A phenylalanine stands out on a helix otherwise rich in small and aliphatic residues, at the heart of this binding site. The target is an SRPBCC family protein from the Terrabacteria group, possibly just one domain of it, and the binder is a 92-residue minibinder. All structures and effects on binding described here are computed, not measured in a laboratory.

Target sequence: MHFVQGHVIERRVSEVFAFISDPENLPRWNYYVIGCLKLDASPARVGSTYRLVRKSDTRVFSVTEFKQDSRLVIRFRAPTPPLEIRFTLESTGSGTRLTDEWELRGIAGLVAGFATAPIKRAVGQNLGKLKELLETGRTQLQDGRVERYVSGV

Starting binder: MLTDRQLGREMLAFAFERVRAGDPNAFADLLFGPDFDDAFAEHRGATLSQEEIDAALQALYEAGDDEDGDPEYDPDDPEALAKLQDVIDALD

Backbone model:
Amino acid sequence: MHFVQGHVIERRVSEVFAFISDPENLPRWNYYVIGCLKLDASPARVGSTYRLVRKSDTRVFSVTEFKQDSRLVIRFRAPTPPLEIRFTLESTGSGTRLTDEWELRGIAGLVAGFATAPIKRAVGQNLGKLKELLETGRTQLQDGRVERYVSGV
Amino acid sequence: MLTDRQLGREMLAFAFERVRAGDPNAFADLLFGPDFDDAFAEHRGATLSQEEIDAALQALYEAGDDEDGDPEYDPDDPEALAKLQDVIDALD
């Protein structure tokens, strides 16, 4: 399974990257995520590892690429599907083009290929919540949870 | 007693049967959904430990590591379904 989609967020790239490059923010725009905890004490970098708590399970991922204001790549590990999520950020003057790329290889990828369209749609809806949160300072997630954000602290 | 690979094959085969029976979410449930494990345990008529499930899923995801999948499969394409059946059969 492999897909790419993007959004323009009307915020500076440094602000968008600061938010996205902290995966502890994932529950603030992904309604199925209820927590994300950093497992190491160091600042976020390549090799940083996180426990992602979903409504239904717990997963572990690590940062495999980290480029300030430009790129974040995370990869999930077994026993969960070895999904790779790649964020790329580009300045558009007054805003940021955020590209979100998902890749799942092997048998898991073959199986997920039958569900690519609904998975891509669900991811796109969550990216819409991220955009709303950062641009307006508030979003209501699909489960009714309200999240707030203060720009420029 | 089933090996981790054989149990992973059974989980994949169960998901495939559910898709053929008209459940469009069965593959997403296998990969990303929590309710699959309970449905599979009920289908087998046996309780499985989380350790057994995790080991089976790990064996399943490590199998076919060389596969570069197309970006999207048509779930109604008989060639795509036949290819998936061949992968299931090869997990023995």

Mutations are always in the binder, and three-letter names such as Phe114 refer to the target unless marked as the binder's. Each variant is compared with the parent sequence, the best design so far.

Aspartate 74, in a binder loop, only grazes Phe114. Is binding increased, decreased or unchanged by aspartate 74 to proline?

Prediction: Essentially unchanged. Proline grazes Phe114 too, while the binder's Phe32 loses contact with Pro81. This peripheral position seems not to need its charge. The parent stays.

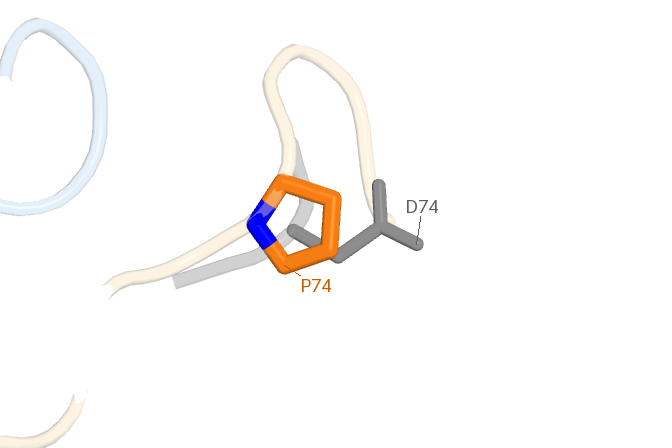
Aspartate 74 to proline, with the old side chain gray and the new one orange; target residues, blue in these close-ups, are too distant to appear. Each close-up shows one of several predicted models, with close polar atoms joined by dashes; the text goes by what most predictions agree on, which may be fewer bonds.

Leucine 31, in the second helix, packs against Pro81, Ala108, Val111 and Ala112, and its backbone hydrogen-bonds to Arg59. What is your verdict on leucine 31 to threonine: a help, a hindrance or neither?

Prediction: A hindrance. The variant has no reliable modelled placement on the target. Shorter and more polar, threonine probably cannot fill this hydrophobic patch. The parent stays.

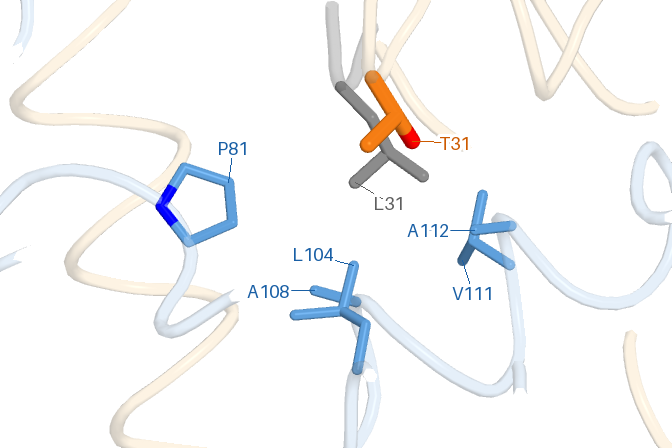
Leucine 31 to threonine, with target Pro81, Leu104, Ala108, Val111 and Ala112.

Proline 71, in a loop, makes a backbone hydrogen bond to Thr116. Is the proline 71 to alanine variant worth pursuing?

Prediction: Yes, it binds better and becomes the parent. Alanine merely brushes Gly113, and the binder's Tyr61 loses Pro82, but the binder's Gly69 gains a backbone hydrogen bond with Met1. Removing proline's ring may let the loop settle more favorably.

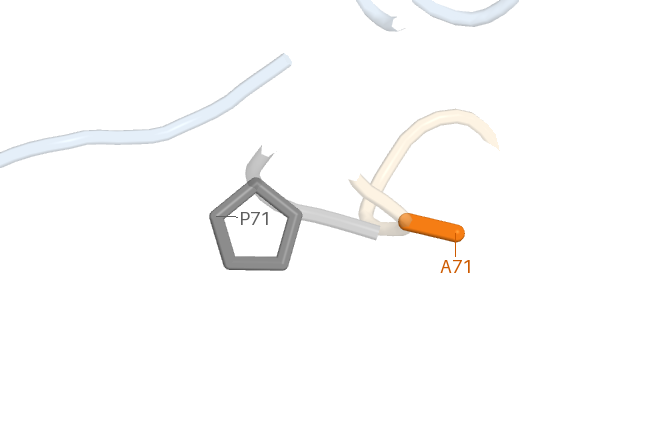
Proline 71 to alanine, with the old binder overlaid on the new pose and no target residue near enough to draw.

Glycine 69 now holds that backbone bond with Met1. Does glycine 69 to glutamate leave binding unchanged?

Prediction: No, binding goes down. With no dependable pose, there are no contacts to explain why. The loop, as arranged in this parent, may have trouble accommodating a side chain. The mutation is set aside.

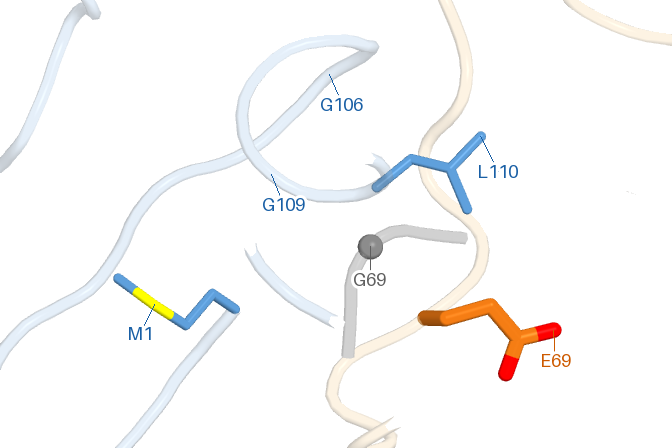
Glycine 69 to glutamate, with target Met1, Gly106, Gly109 and Leu110.

Leucine 12, in the first helix, rests against Ile107 and Val111. What consequence does leucine 12 to tyrosine have for binding?

Prediction: Binding becomes much weaker. The complex cannot be modelled with confidence. A rigid ring with a polar tip is probably too much for this aliphatic contact. The parent stays.

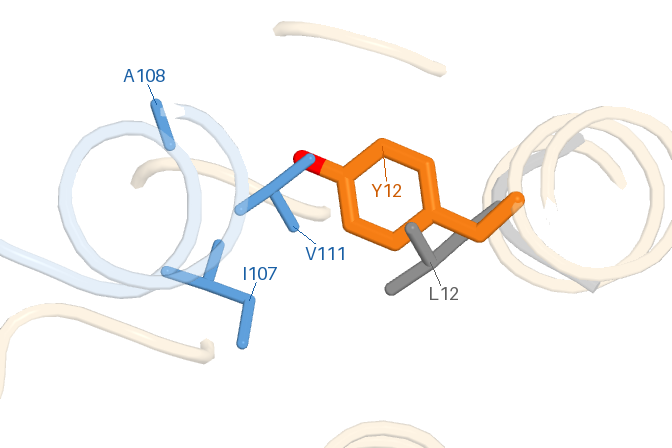
Leucine 12 to tyrosine, with target Ile107, Ala108 and Val111.

Valine 87, in the fifth helix, touches Ile107 and Leu110. Would you class binding after valine 87 to phenylalanine as increased, decreased or unchanged?

Prediction: Increased, making this the new parent. The ring lies against Ala108 and Leu110, and the interface rearranges. The binder's Phe27 gains Ala115, its Ala28 gains Pro118 and its Phe32 gains Leu104, while its Leu31 loses Ala108 and Ala112 and its Tyr61 loses Ala108. The larger side chain may reseat the binder so that its second helix covers more hydrophobic surface.

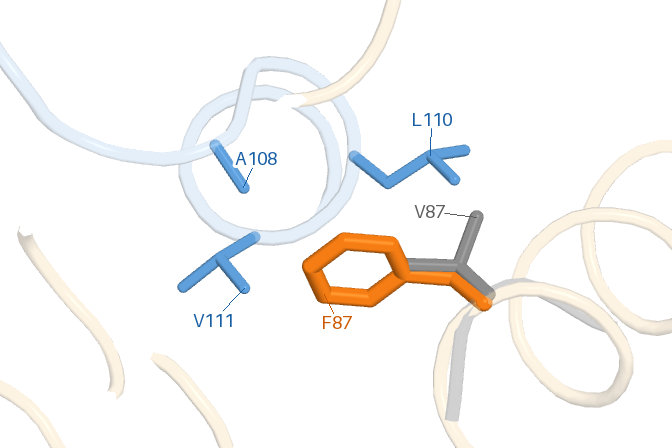
Valine 87 to phenylalanine, with the old binder overlaid on the new pose and target Ala108, Leu110 and Val111.

In this parent, glycine 69 only skims Met1, Gly109 and Ala112. Is glycine 69 to glutamate a help, a hindrance or neither here?

Prediction: A help, and it is carried forward. Glutamate packs against Arg105 and forms a salt bridge with it, hydrogen-bonds to the backbone of Gly106, and pairs its own backbone with that of Met1. The binder's Asp70 also gains a salt bridge to Arg105. The two parents given this mutation differ only at position 87, so the shift that came with phenylalanine probably lets glutamate find these partners. A mutation's value can depend on its background.

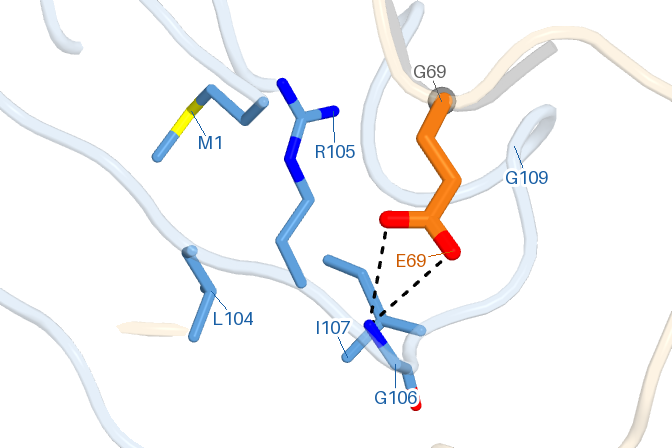
Glycine 69 to glutamate, with target Met1, Leu104, Arg105, Gly106, Ile107 and Gly109.

Arginine 44, in the third helix, has no stable contact with the target. Is arginine 44 to methionine worth pursuing?

Prediction: Not for binding, which stays about the same. Methionine finds no partner either, so the lost charge apparently matters little. The parent stays.

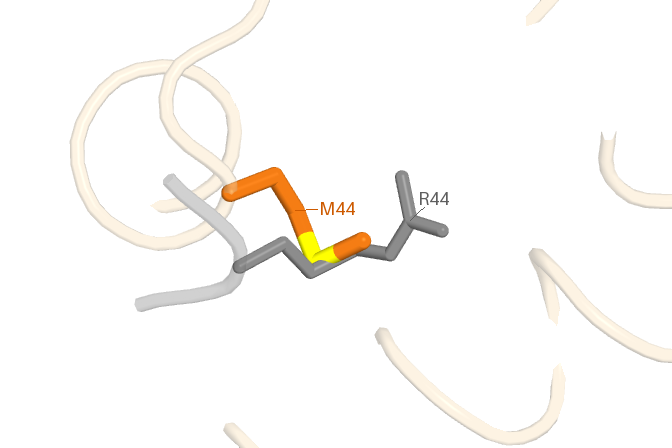
Arginine 44 to methionine, with no target residue near enough to draw.

Valine 19, in the first helix, also lacks a steady target contact. Does valine 19 to leucine leave binding unchanged?

Prediction: No, binding goes up, and the variant becomes the parent. Leucine reaches Phe114, and the binder's Asp35 gains contact with Lys55. One extra carbon probably closes a gap, adding hydrophobic cover to the aromatic ring.

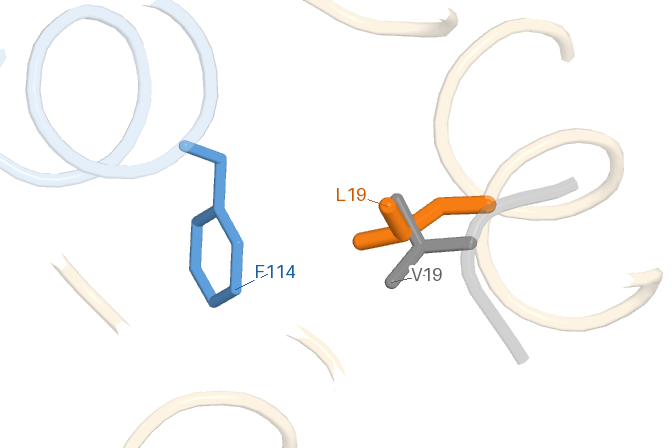
Valine 19 to leucine, with target Phe114.

Glutamate 51, in the fourth helix, makes no lasting contact with the target. What does glutamate 51 to aspartate do to binding?

Prediction: Next to nothing. Aspartate keeps the charge on a shorter side chain and likewise stays clear of the target. The parent is retained.

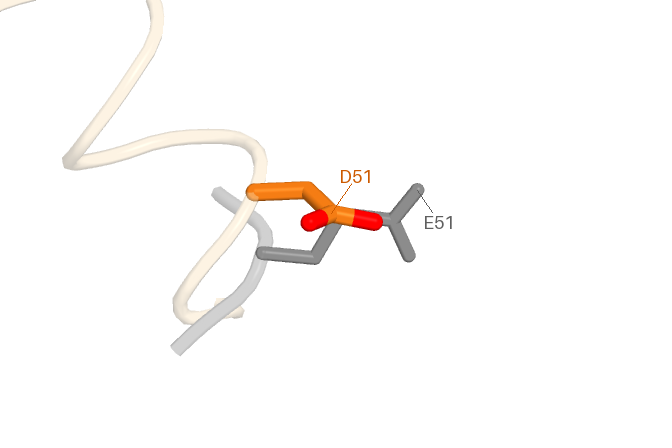
Glutamate 51 to aspartate, with no target residue near enough to draw.

Leucine 31 now sits against Ile107 and Val111. Does leucine 31 to tyrosine increase binding, decrease it or leave it alone?

Prediction: It decreases binding. Tyrosine keeps only Val111. The binder's Leu84 gains Leu110, but its Phe27 loses Val111 and its Asp35 loses Lys55. Since threonine also fared poorly, this spot seems to need leucine's size and wholly nonpolar character. The parent stays.

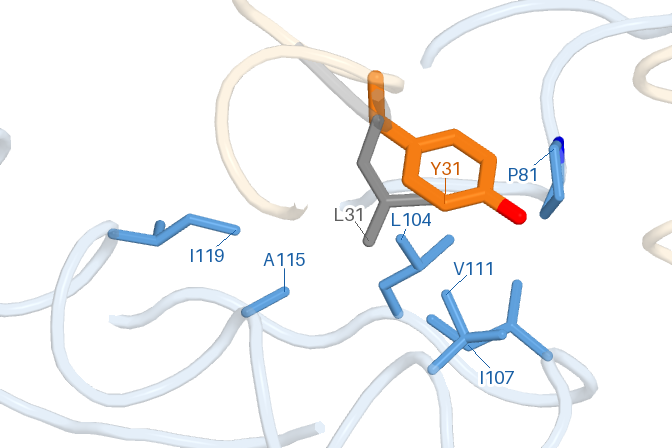
Leucine 31 to tyrosine, with target Pro81, Leu104, Ile107, Val111, Ala115 and Ile119.

Leucine 12 now leans on Val111. How would you judge leucine 12 to methionine: help, hindrance or neither?

Prediction: Neither, really. Methionine preserves the Val111 contact, though the binder's Asp35 stops packing against Lys55. A flexible nonpolar chain apparently fits where tyrosine's ring does not. The parent stays.

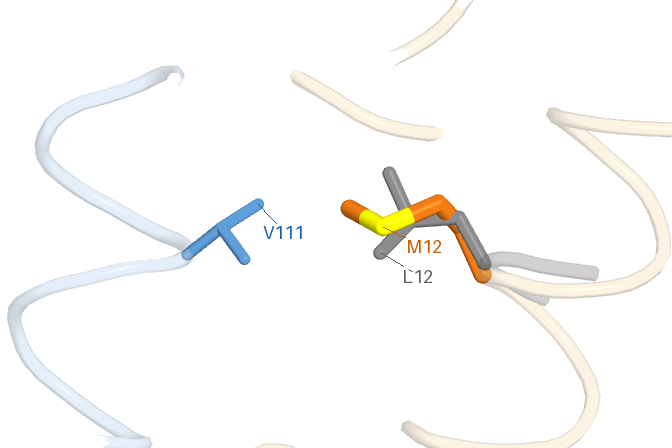
Leucine 12 to methionine, with target Val111.

Next door, methionine 11 has no consistent target contact. Is the methionine 11 to leucine variant worth pursuing?

Prediction: Not for binding, which is about the same. Leucine does not engage the target either, and the parent is kept.

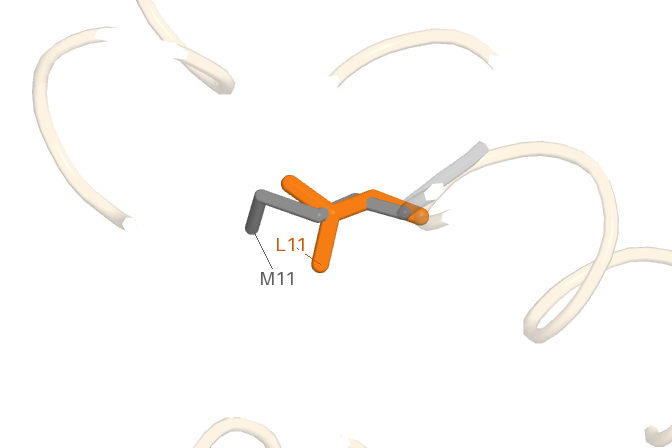
Methionine 11 to leucine, with no target residue near enough to draw.

Proline 34, in a loop, packs against Tyr32, and its backbone hydrogen-bonds to Ser56. Does proline 34 to glycine leave binding unchanged?

Prediction: Yes, roughly. Glycine keeps the backbone bond but gives up Tyr32. The binder's Asn25 gains a hydrogen bond to Arg121, while its Asp35 loses a salt bridge to Lys55. These changes may offset one another. The parent stays.

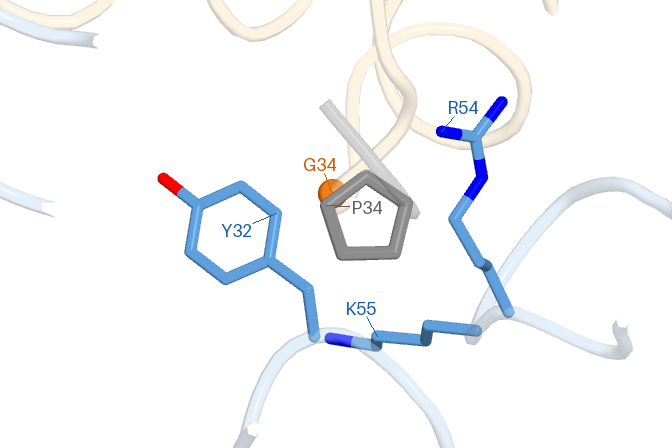
Proline 34 to glycine, with target Tyr32, Arg54 and Lys55.

Glutamate 67, in a loop, lies against Gly109 and Leu110. What consequence does glutamate 67 to tyrosine have?

Prediction: None to speak of. Tyrosine touches the same residues, while the binder's Asp65 stops packing against Leu110. The contact seems to need neither a charge nor a ring. The parent stays.

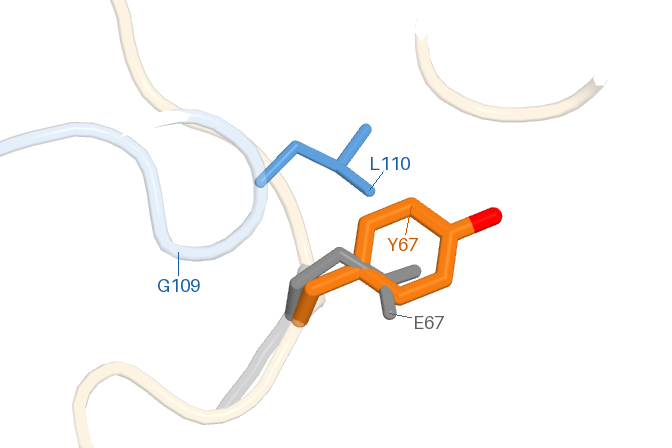
Glutamate 67 to tyrosine, with target Gly109 and Leu110.

The best design overall combines proline 71 to alanine, valine 87 to phenylalanine, glycine 69 to glutamate and valine 19 to leucine. It is predicted to bind far better than the starting binder, with a confidently modelled interface.

Final binder: MLTDRQLGREMLAFAFERLRAGDPNAFADLLFGPDFDDAFAEHRGATLSQEEIDAALQALYEAGDDEDEDAEYDPDDPEALAKLQDFIDALD

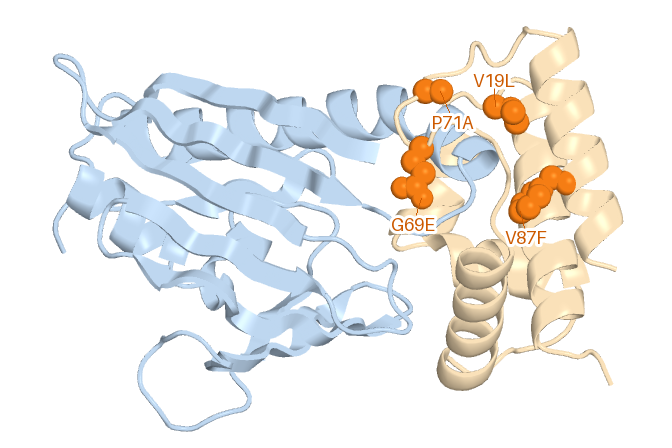
The whole final complex, with the target pale blue, the binder pale orange and side chains that differ from the start as orange spheres.

The predictions favor hydrophobic cover for the target from Ile107 to Ile119. On the binder, that means leucine at 19 for Phe114, phenylalanine at 87 for Ala108 and Leu110, leucine at 31 for Ile107 and Val111, and leucine or methionine at 12 for Val111. The binder's Phe27, Phe32, Tyr61 and Tyr73 add broad aromatic contact, though they were never varied. At the rim, the predictions favor alanine over proline at 71 and glutamate at 69 facing Arg105, the latter only with phenylalanine at 87. The substitutions tried at binder positions 11, 34, 44, 51, 67 and 74 make little predicted difference. What to avoid, on this evidence, is tyrosine at 12 and threonine or tyrosine at 31: the surface around Val111 appears to want medium-sized, nonpolar side chains.